# A nanobody against the bacterial nucleoid-associated protein CML13_02905

Target sequence: MAGVGKLLKQAQKMQKQMEAVQAELSNTILEVSSGGGAINVKINGQGEFQAFKIDPEFLKEDAEFVEETLLAAVQEAATKAKETSEEAMGAVTGGMGGFPGLM

Starting nanobody, numbered sequentially along the chain: QVQLQESGGGLVQAGGSLRLSCKASGIILSNTETTWYRQAPGKERELVALIYTSGKARTVDSVKGRFTISRDNVQNTVYLEMNNLKPEDTAVYYCNALYIRDNLQYWGQGTQVTVSS

Co-folded model of the target and the binder:
């Protein structure tokens, strides 16, 4: 039973590390482009969209073309944010490897 | 290193046709969003046609029905088939390859298209 307090402290340390990584991800800006650069999208590491920039000349194209090109950027931005978050969180949980039953 | 080489430009009479090619080395175009741009003298560069990574193609309204973009994955080449050419199509045509996720763009050196009336 000597290990129970040690496991609790390790779990608390992991929780603090996860909270710190999540805060850091909120401040991490990821950027993608589509339409040959006509559309630029910024998203943070928590998957919160920060900005869209669209070339005014491209906005003159038909709506379907603009929508499809924007969707391409948005989908890649979301994927990039998810992968960035998973990699960052994986580093924290991997550092606690051998901590059975926690998560 | 990454290189995009445009070819197929030239002088053509109005109503004629040209086929531009953009052959890539150092990247795989099917992993990129590939775009044809053009720039006429004294004007800003403008998007003409785009092919998504999926292979779906789009053209701007001013060339709709006249220009077709396509990709040959075996030859690692993107084409612009230009039909019913007009003098206002006269420009240097540039190929652009964009990795959407990395926000990295590569440009070719351009090929001149001149349409005489």
């Amino acid at each position: 039973m000597a290990g129970v307090g040690k496991l609790l402290k390790q779990a608390q340390k992991m929780q603090k590390q996860m909270e710190a990584v999540q805060a850091e991800l909120s401040n991490t800006i990821l950027e993608v482009s589509s339409g040959g650069g006509a559309i630029n999208v910024k998203i943070n590491g928590q998957g919160e969209f920060q900005a869209f920039k669209i070339d005014p000349e491209f906005l003159k194209e038909d709506a379907e073309f603009v929508e499809e090109t924007l969707l391409a950027a948005v989908q890649e931005a979301a994927t990039k944010a998810k992968e960035t978050s998973e990699e960052a969180m994986g580093a924290v949980t991997g550092g606690m490897g051998g901590f059975p039953g926690l998560m | 290193q990454v290189q995009l080489q445009e070819s197929g430009g030239g002088l053509v009479q109005a109503g004629g046709s040209l086929r531009l090619s953009c052959k890539a080395s150092g990247i795989i175009l099917s992993n990129t969003e590939t775009t044809w741009y053009r720039q006429a003298p004294g004007k800003e560069r403008e998007l003409v046609a785009l092919i998504y990574t999926s292979g779906k193609a789009r053209t701007v309204d001013s060339v709709k029905g006249r220009f077709t973009i396509s990709r040959d994955n075996v030859q690692n080449t993107v084409y612009l088939e230009m039909n019913n050419l007009k003098p206002e199509d006269t420009a240097v045509y540039y190929c652009n390859a964009l990795y959407i996720r990395d926000n990295l763009q590569y440009w070719g050196q351009g090929t001149q298209v001149t349409v005489s009336s």

Every structure and every effect on binding described here was predicted by computation rather than measured.

## CDR2 and its neighbouring loops

The first step paired Y52->N with K56->W in CDR2, and what they did, basically, was leave predicted binding about where it was. Binder Y52 had rested against target E68 and T69 and hydrogen-bonded to T69, whereas the shorter asparagine made no lasting contact. At binder position 56, tryptophan gave up the salt bridge to target E68 but lay against both E68 and F65. That added surface may have offset the losses. The starting design remained the parent sequence.

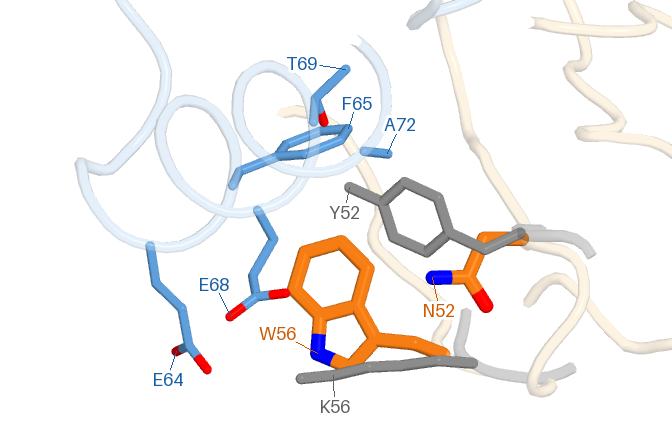
Y52->N and K56->W near target F65, E68 and T69, with old side chains gray, new ones orange and target residues blue. Each close-up shows one of several predicted models, with close polar atoms joined by dashes; only those that persist from model to model count as bonds in the text.

With L50->F, also in CDR2, predicted binding weakened sharply. The leucine had sat against target G35, and the mutant could not be placed with confidence. Glycine lets a neighbour come right up to the backbone, so there may have been no room for a ring.

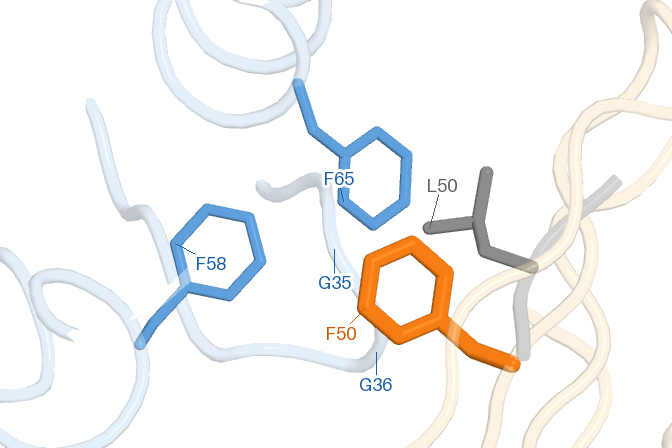
L50->F beside target G35, G36, F58 and F65.

The computed verdict on L50->G, combined with I100->F, R101->L and N103->H in CDR3, was greatly reduced binding. In the parent sequence, L50 touched target G35, I100 paired its backbone with target S33, R101 formed salt bridges with target E76 and E83, and N103 hydrogen-bonded to target S33. No reliable complex emerged, and the loss could not be assigned to any one mutation.

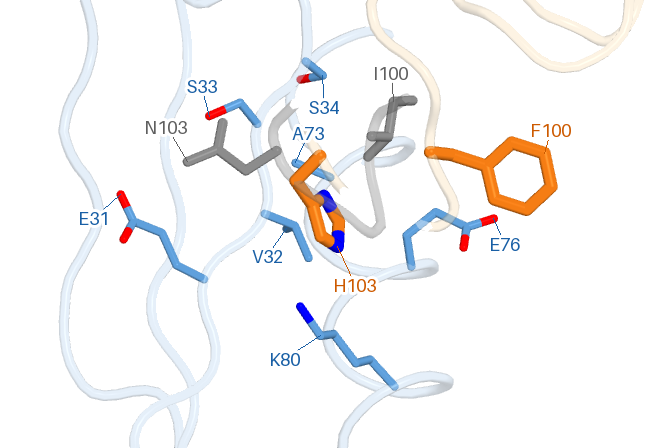
I100->F and N103->H overlaid on the parent pose, near target S33, S34 and E76.

For this binder, E33->I in CDR1 severely hindered predicted binding. The glutamate had leaned on target S34 and hydrogen-bonded to the backbone of target G35 and G36. Isoleucine's side chain cannot accept hydrogen bonds, which probably explains why the mutant found no convincing position.

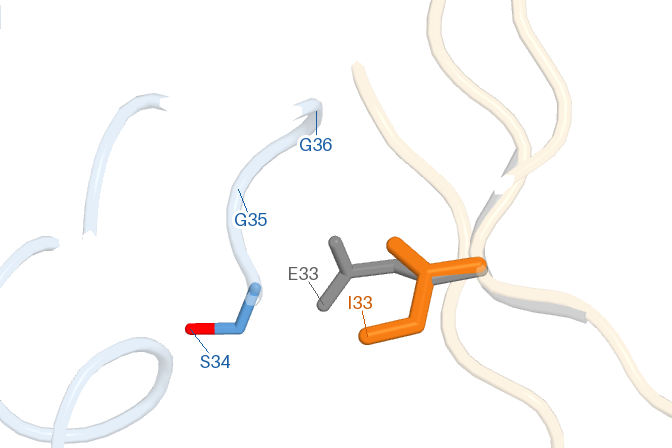
E33->I overlaid on the parent pose, beside target S34, G35 and G36.

## The target's helical face and adjoining strand

Basically, A57->G in CDR2 with R101->K in CDR3 moved predicted binding neither way, and the pair was not kept. Binder position 57 made no steady contact in either form. Lysine at 101 preserved the salt bridge to target E83 and the backbone hydrogen bond to target K80, though it only rested against target E76 where arginine had formed a second bridge. Keeping the positive charge may have been enough.

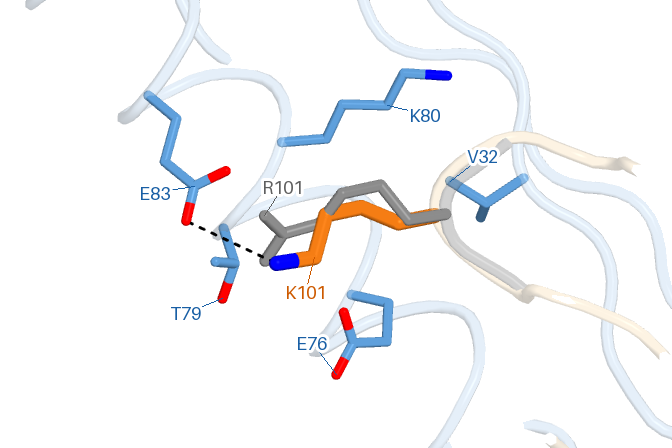
R101->K among target E76, K80 and E83.

Introducing Y52->F, I100->M, R101->K and L104->K raised the binder's predicted affinity, and all four entered the parent sequence. Binder F52 lost its hydrogen bonds to target T69 but still covered E68 and T69, and now reached A72. Binder M100 left target S33 and S34 to lie against A72 and E76. Binder K101 bridged to target E83, while K104 had no steady partner. Two hydrophobic side chains converging on the target's alanine could explain the gain, but neither was tested alone.

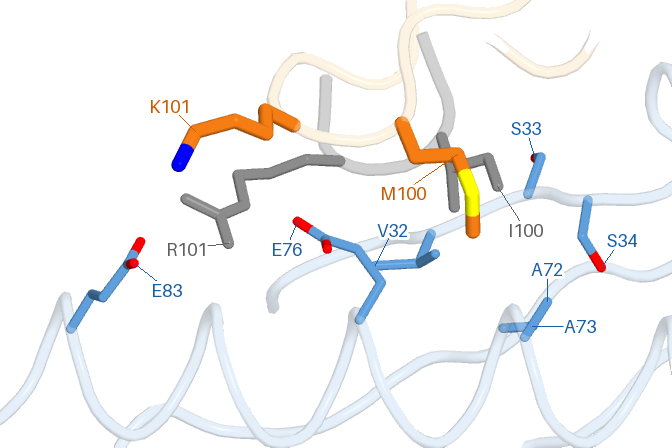
I100->M and R101->K near target S33, A72, E76 and E83.

What T35->D, L50->F, R58->S and N103->D did together was cut predicted binding drastically, leaving no trustworthy pose. Binder T35 in CDR1 had only grazed target G36, but R58 had bridged to target E64 and E68, and N103 had hydrogen-bonded to target S33. Removing a positive charge and adding two negative ones seems a poor match for this acidic surface, although L50->F had already been very damaging alone.

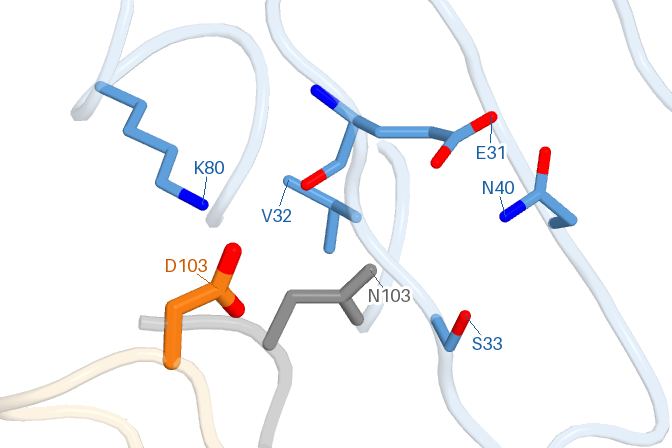
N103->D overlaid on the parent pose, near target E31, V32 and S33.

## CDR3 along the strand and glycine loop

With K56->L in CDR2 and Q105->F in CDR3, predicted binding improved, and both were carried forward. Binder Q105 had scarcely reached target G36 and G37, whereas phenylalanine lay across both and also met S33. A flat ring suits the exposed backbone of a glycine loop. Binder L56 stayed against target E68 without the salt bridge, and the step did not separate the two contributions.

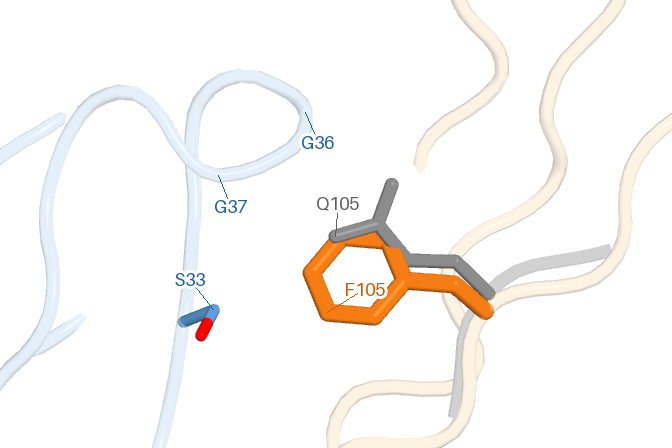
Q105->F beside target S33, G36 and G37.

The verdict on N103->K was a steep fall in predicted binding. The asparagine had fitted against target E31 and V32 while hydrogen-bonding to both the backbone and side chain of S33. Lysine gave no dependable pose despite the nearby glutamate, which suggests that a compact amide mattered more here than complementary charge.

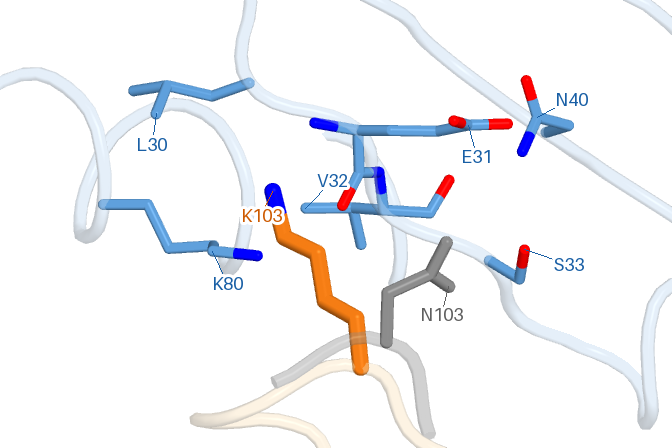
N103->K overlaid on the parent pose, near target E31, V32, S33 and K80.

N96->Q, at the base of CDR3, helped predicted binding and joined the parent sequence. Asparagine had only brushed target G36. Glutamine, one methylene longer, settled against it and hydrogen-bonded to its backbone, and binder E33 picked up a bond to that backbone too. Apparently the amide had simply needed more reach.

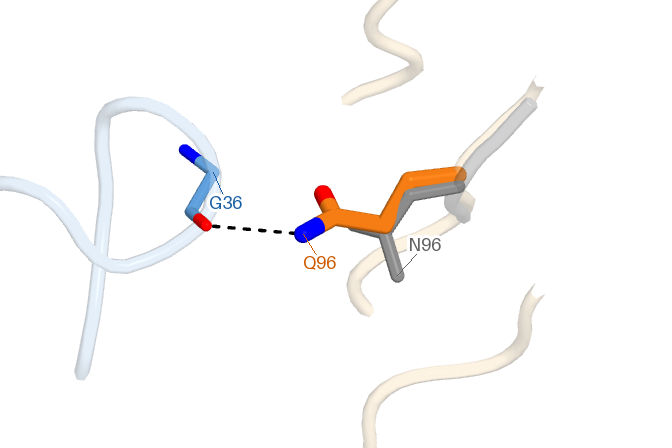
N96->Q beside target G36.

Together, L56->I and N103->S pushed predicted binding downward. Binder I56 hardly reached target E68. Binder S103 hydrogen-bonded to target E31 and S33 but lost the close fit against E31 and V32, and binder F105 slipped off target S33. Looser packing may have outweighed the new contacts between binder M100 and target S33, though either mutation could have been responsible.

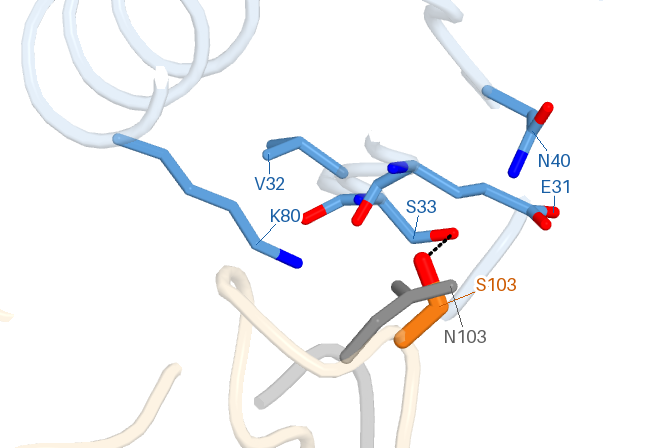
N103->S near target E31, V32 and S33.

Introducing D102->N into CDR3 kept predicted affinity about the same, so the parent sequence stood. Both side chains merely skimmed target K80, which suggests that the charge here contributed little.

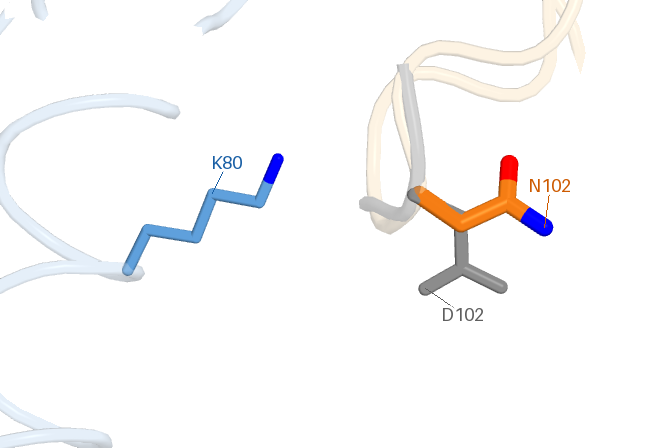
D102->N beside target K80.

What L56->K and F105->N did, basically, was reduce predicted binding by a wide margin. The lysine restored the salt bridge to target E68, but binder N105 only grazed target G36, where the ring had covered S33, G36 and G37. Binder E33 also lost a bond to the target's G36 backbone. The missing ring seemed the likelier cause, although positions 56 and 105 had again changed together.

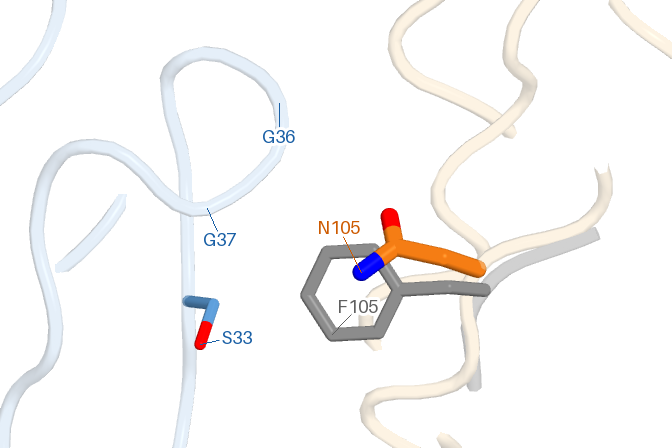
F105->N beside target S33, G36 and G37.

With L98->H in CDR3, modelled binding weakened. Leucine had covered target S33 and S34, while histidine touched only S33. Binder E33 and Q96 each lost an interaction with target G36, and binder M100 came away from target A72, so the rigid, more polar ring may have unsettled its neighbours.

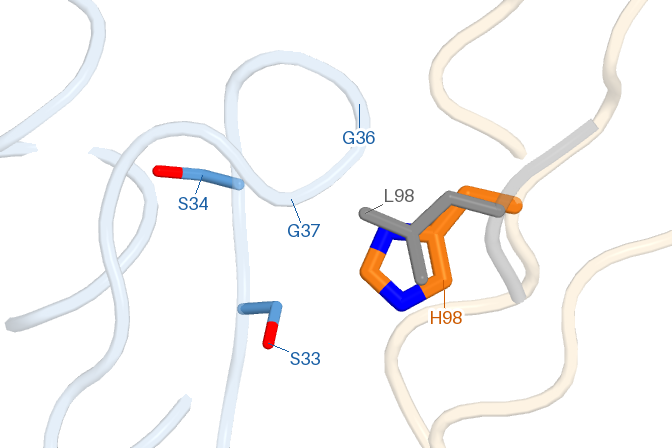
L98->H near target S33, S34, G36 and G37.

The computed verdict on Q96->Y was much weaker binding. Tyrosine still touched target G36, but the hydrogen bond to its backbone was gone, and binder F105 lost contact with target G37. This site apparently called for a well-placed amide more than for bulk.

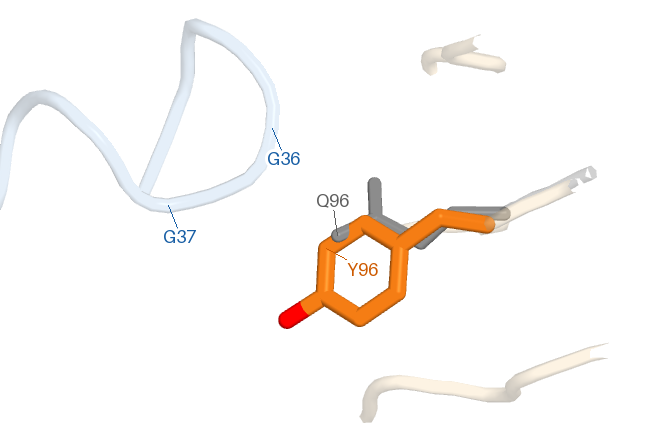
Q96->Y beside target G36 and G37.

## Around the glycine loop from CDR3 to CDR1

For this binder, combining R58->G, L98->W, N103->Q and F105->N greatly hindered predicted binding. Binder R58 had lain against target F65 and bridged to E68, while the other three had lined the target's strand and loop between E31 and G37. With all four changed and no credible pose to inspect, the cause could not be narrowed down.

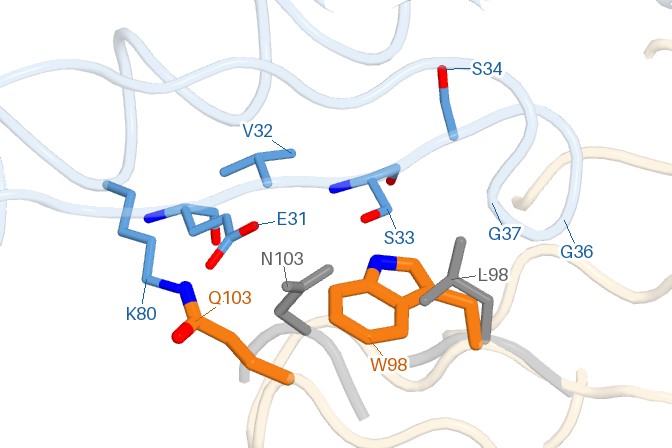
L98->W and N103->Q overlaid on the parent pose, near target E31, V32, S33 and S34.

Basically, E33->H in CDR1 drove predicted binding far downward. Glutamate had held the backbone of target G35 and G36, and the histidine mutant could not be reliably positioned. Since a polar ring fared as poorly as isoleucine had, the carboxylate itself was probably what suited this loop.

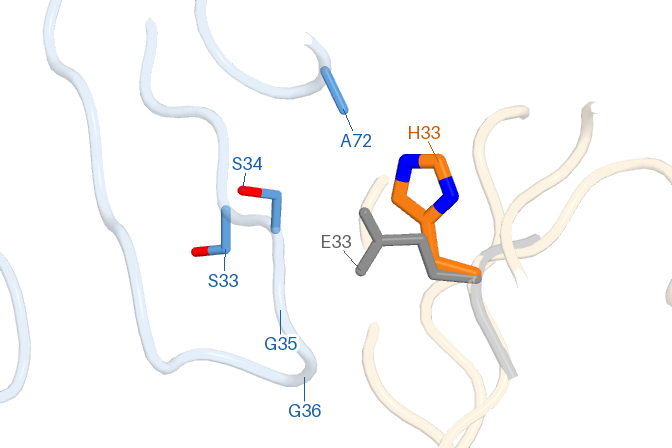
E33->H overlaid on the parent pose, beside target S34, G35 and G36.

## The whole interface

The best design carried Y52->F, K56->L, N96->Q, I100->M, R101->K, L104->K and Q105->F. Its predicted binding was far better than that of the starting nanobody, with moderate confidence in the modelled interface.

Final sequence: QVQLQESGGGLVQAGGSLRLSCKASGIILSNTETTWYRQAPGKERELVALIFTSGLARTVDSVKGRFTISRDNVQNTVYLEMNNLKPEDTAVYYCQALYMKDNKFYWGQGTQVTVSS

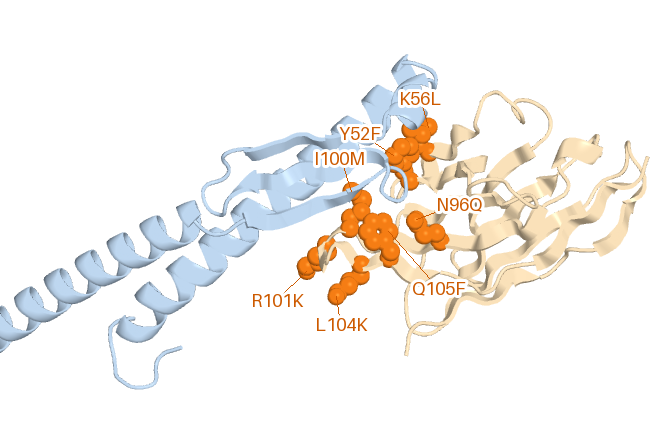
The final complex, with the target pale blue, the binder pale orange and side chains that differ from the start as orange spheres.

The predictions favored a binder that surrounds the target's strand and glycine loop, from E31 to G37, with precisely placed polar groups. On the binder, that meant a carboxylate at 33, a glutamine long enough to reach the backbone at 96, and a compact asparagine at 103. Leucines at 50 and 98 supplied the packing beside them. Single mutations supported each of these five choices.

The other preferences rested on combined mutations and were less certain. The predictions favored an aromatic ring at binder position 105 over the glycines, and hydrophobic side chains at 52, 56 and 100 along the target helix from E68 to E76. The best design also kept R58 against target E68 and a positive residue at 101.

They disfavored rings at binder positions 33, 50, 96 and 98, isoleucine at 33 and lysine at 103. Although this face of the target is acidic, giving up a close fit to add a positive charge went with weaker predicted binding.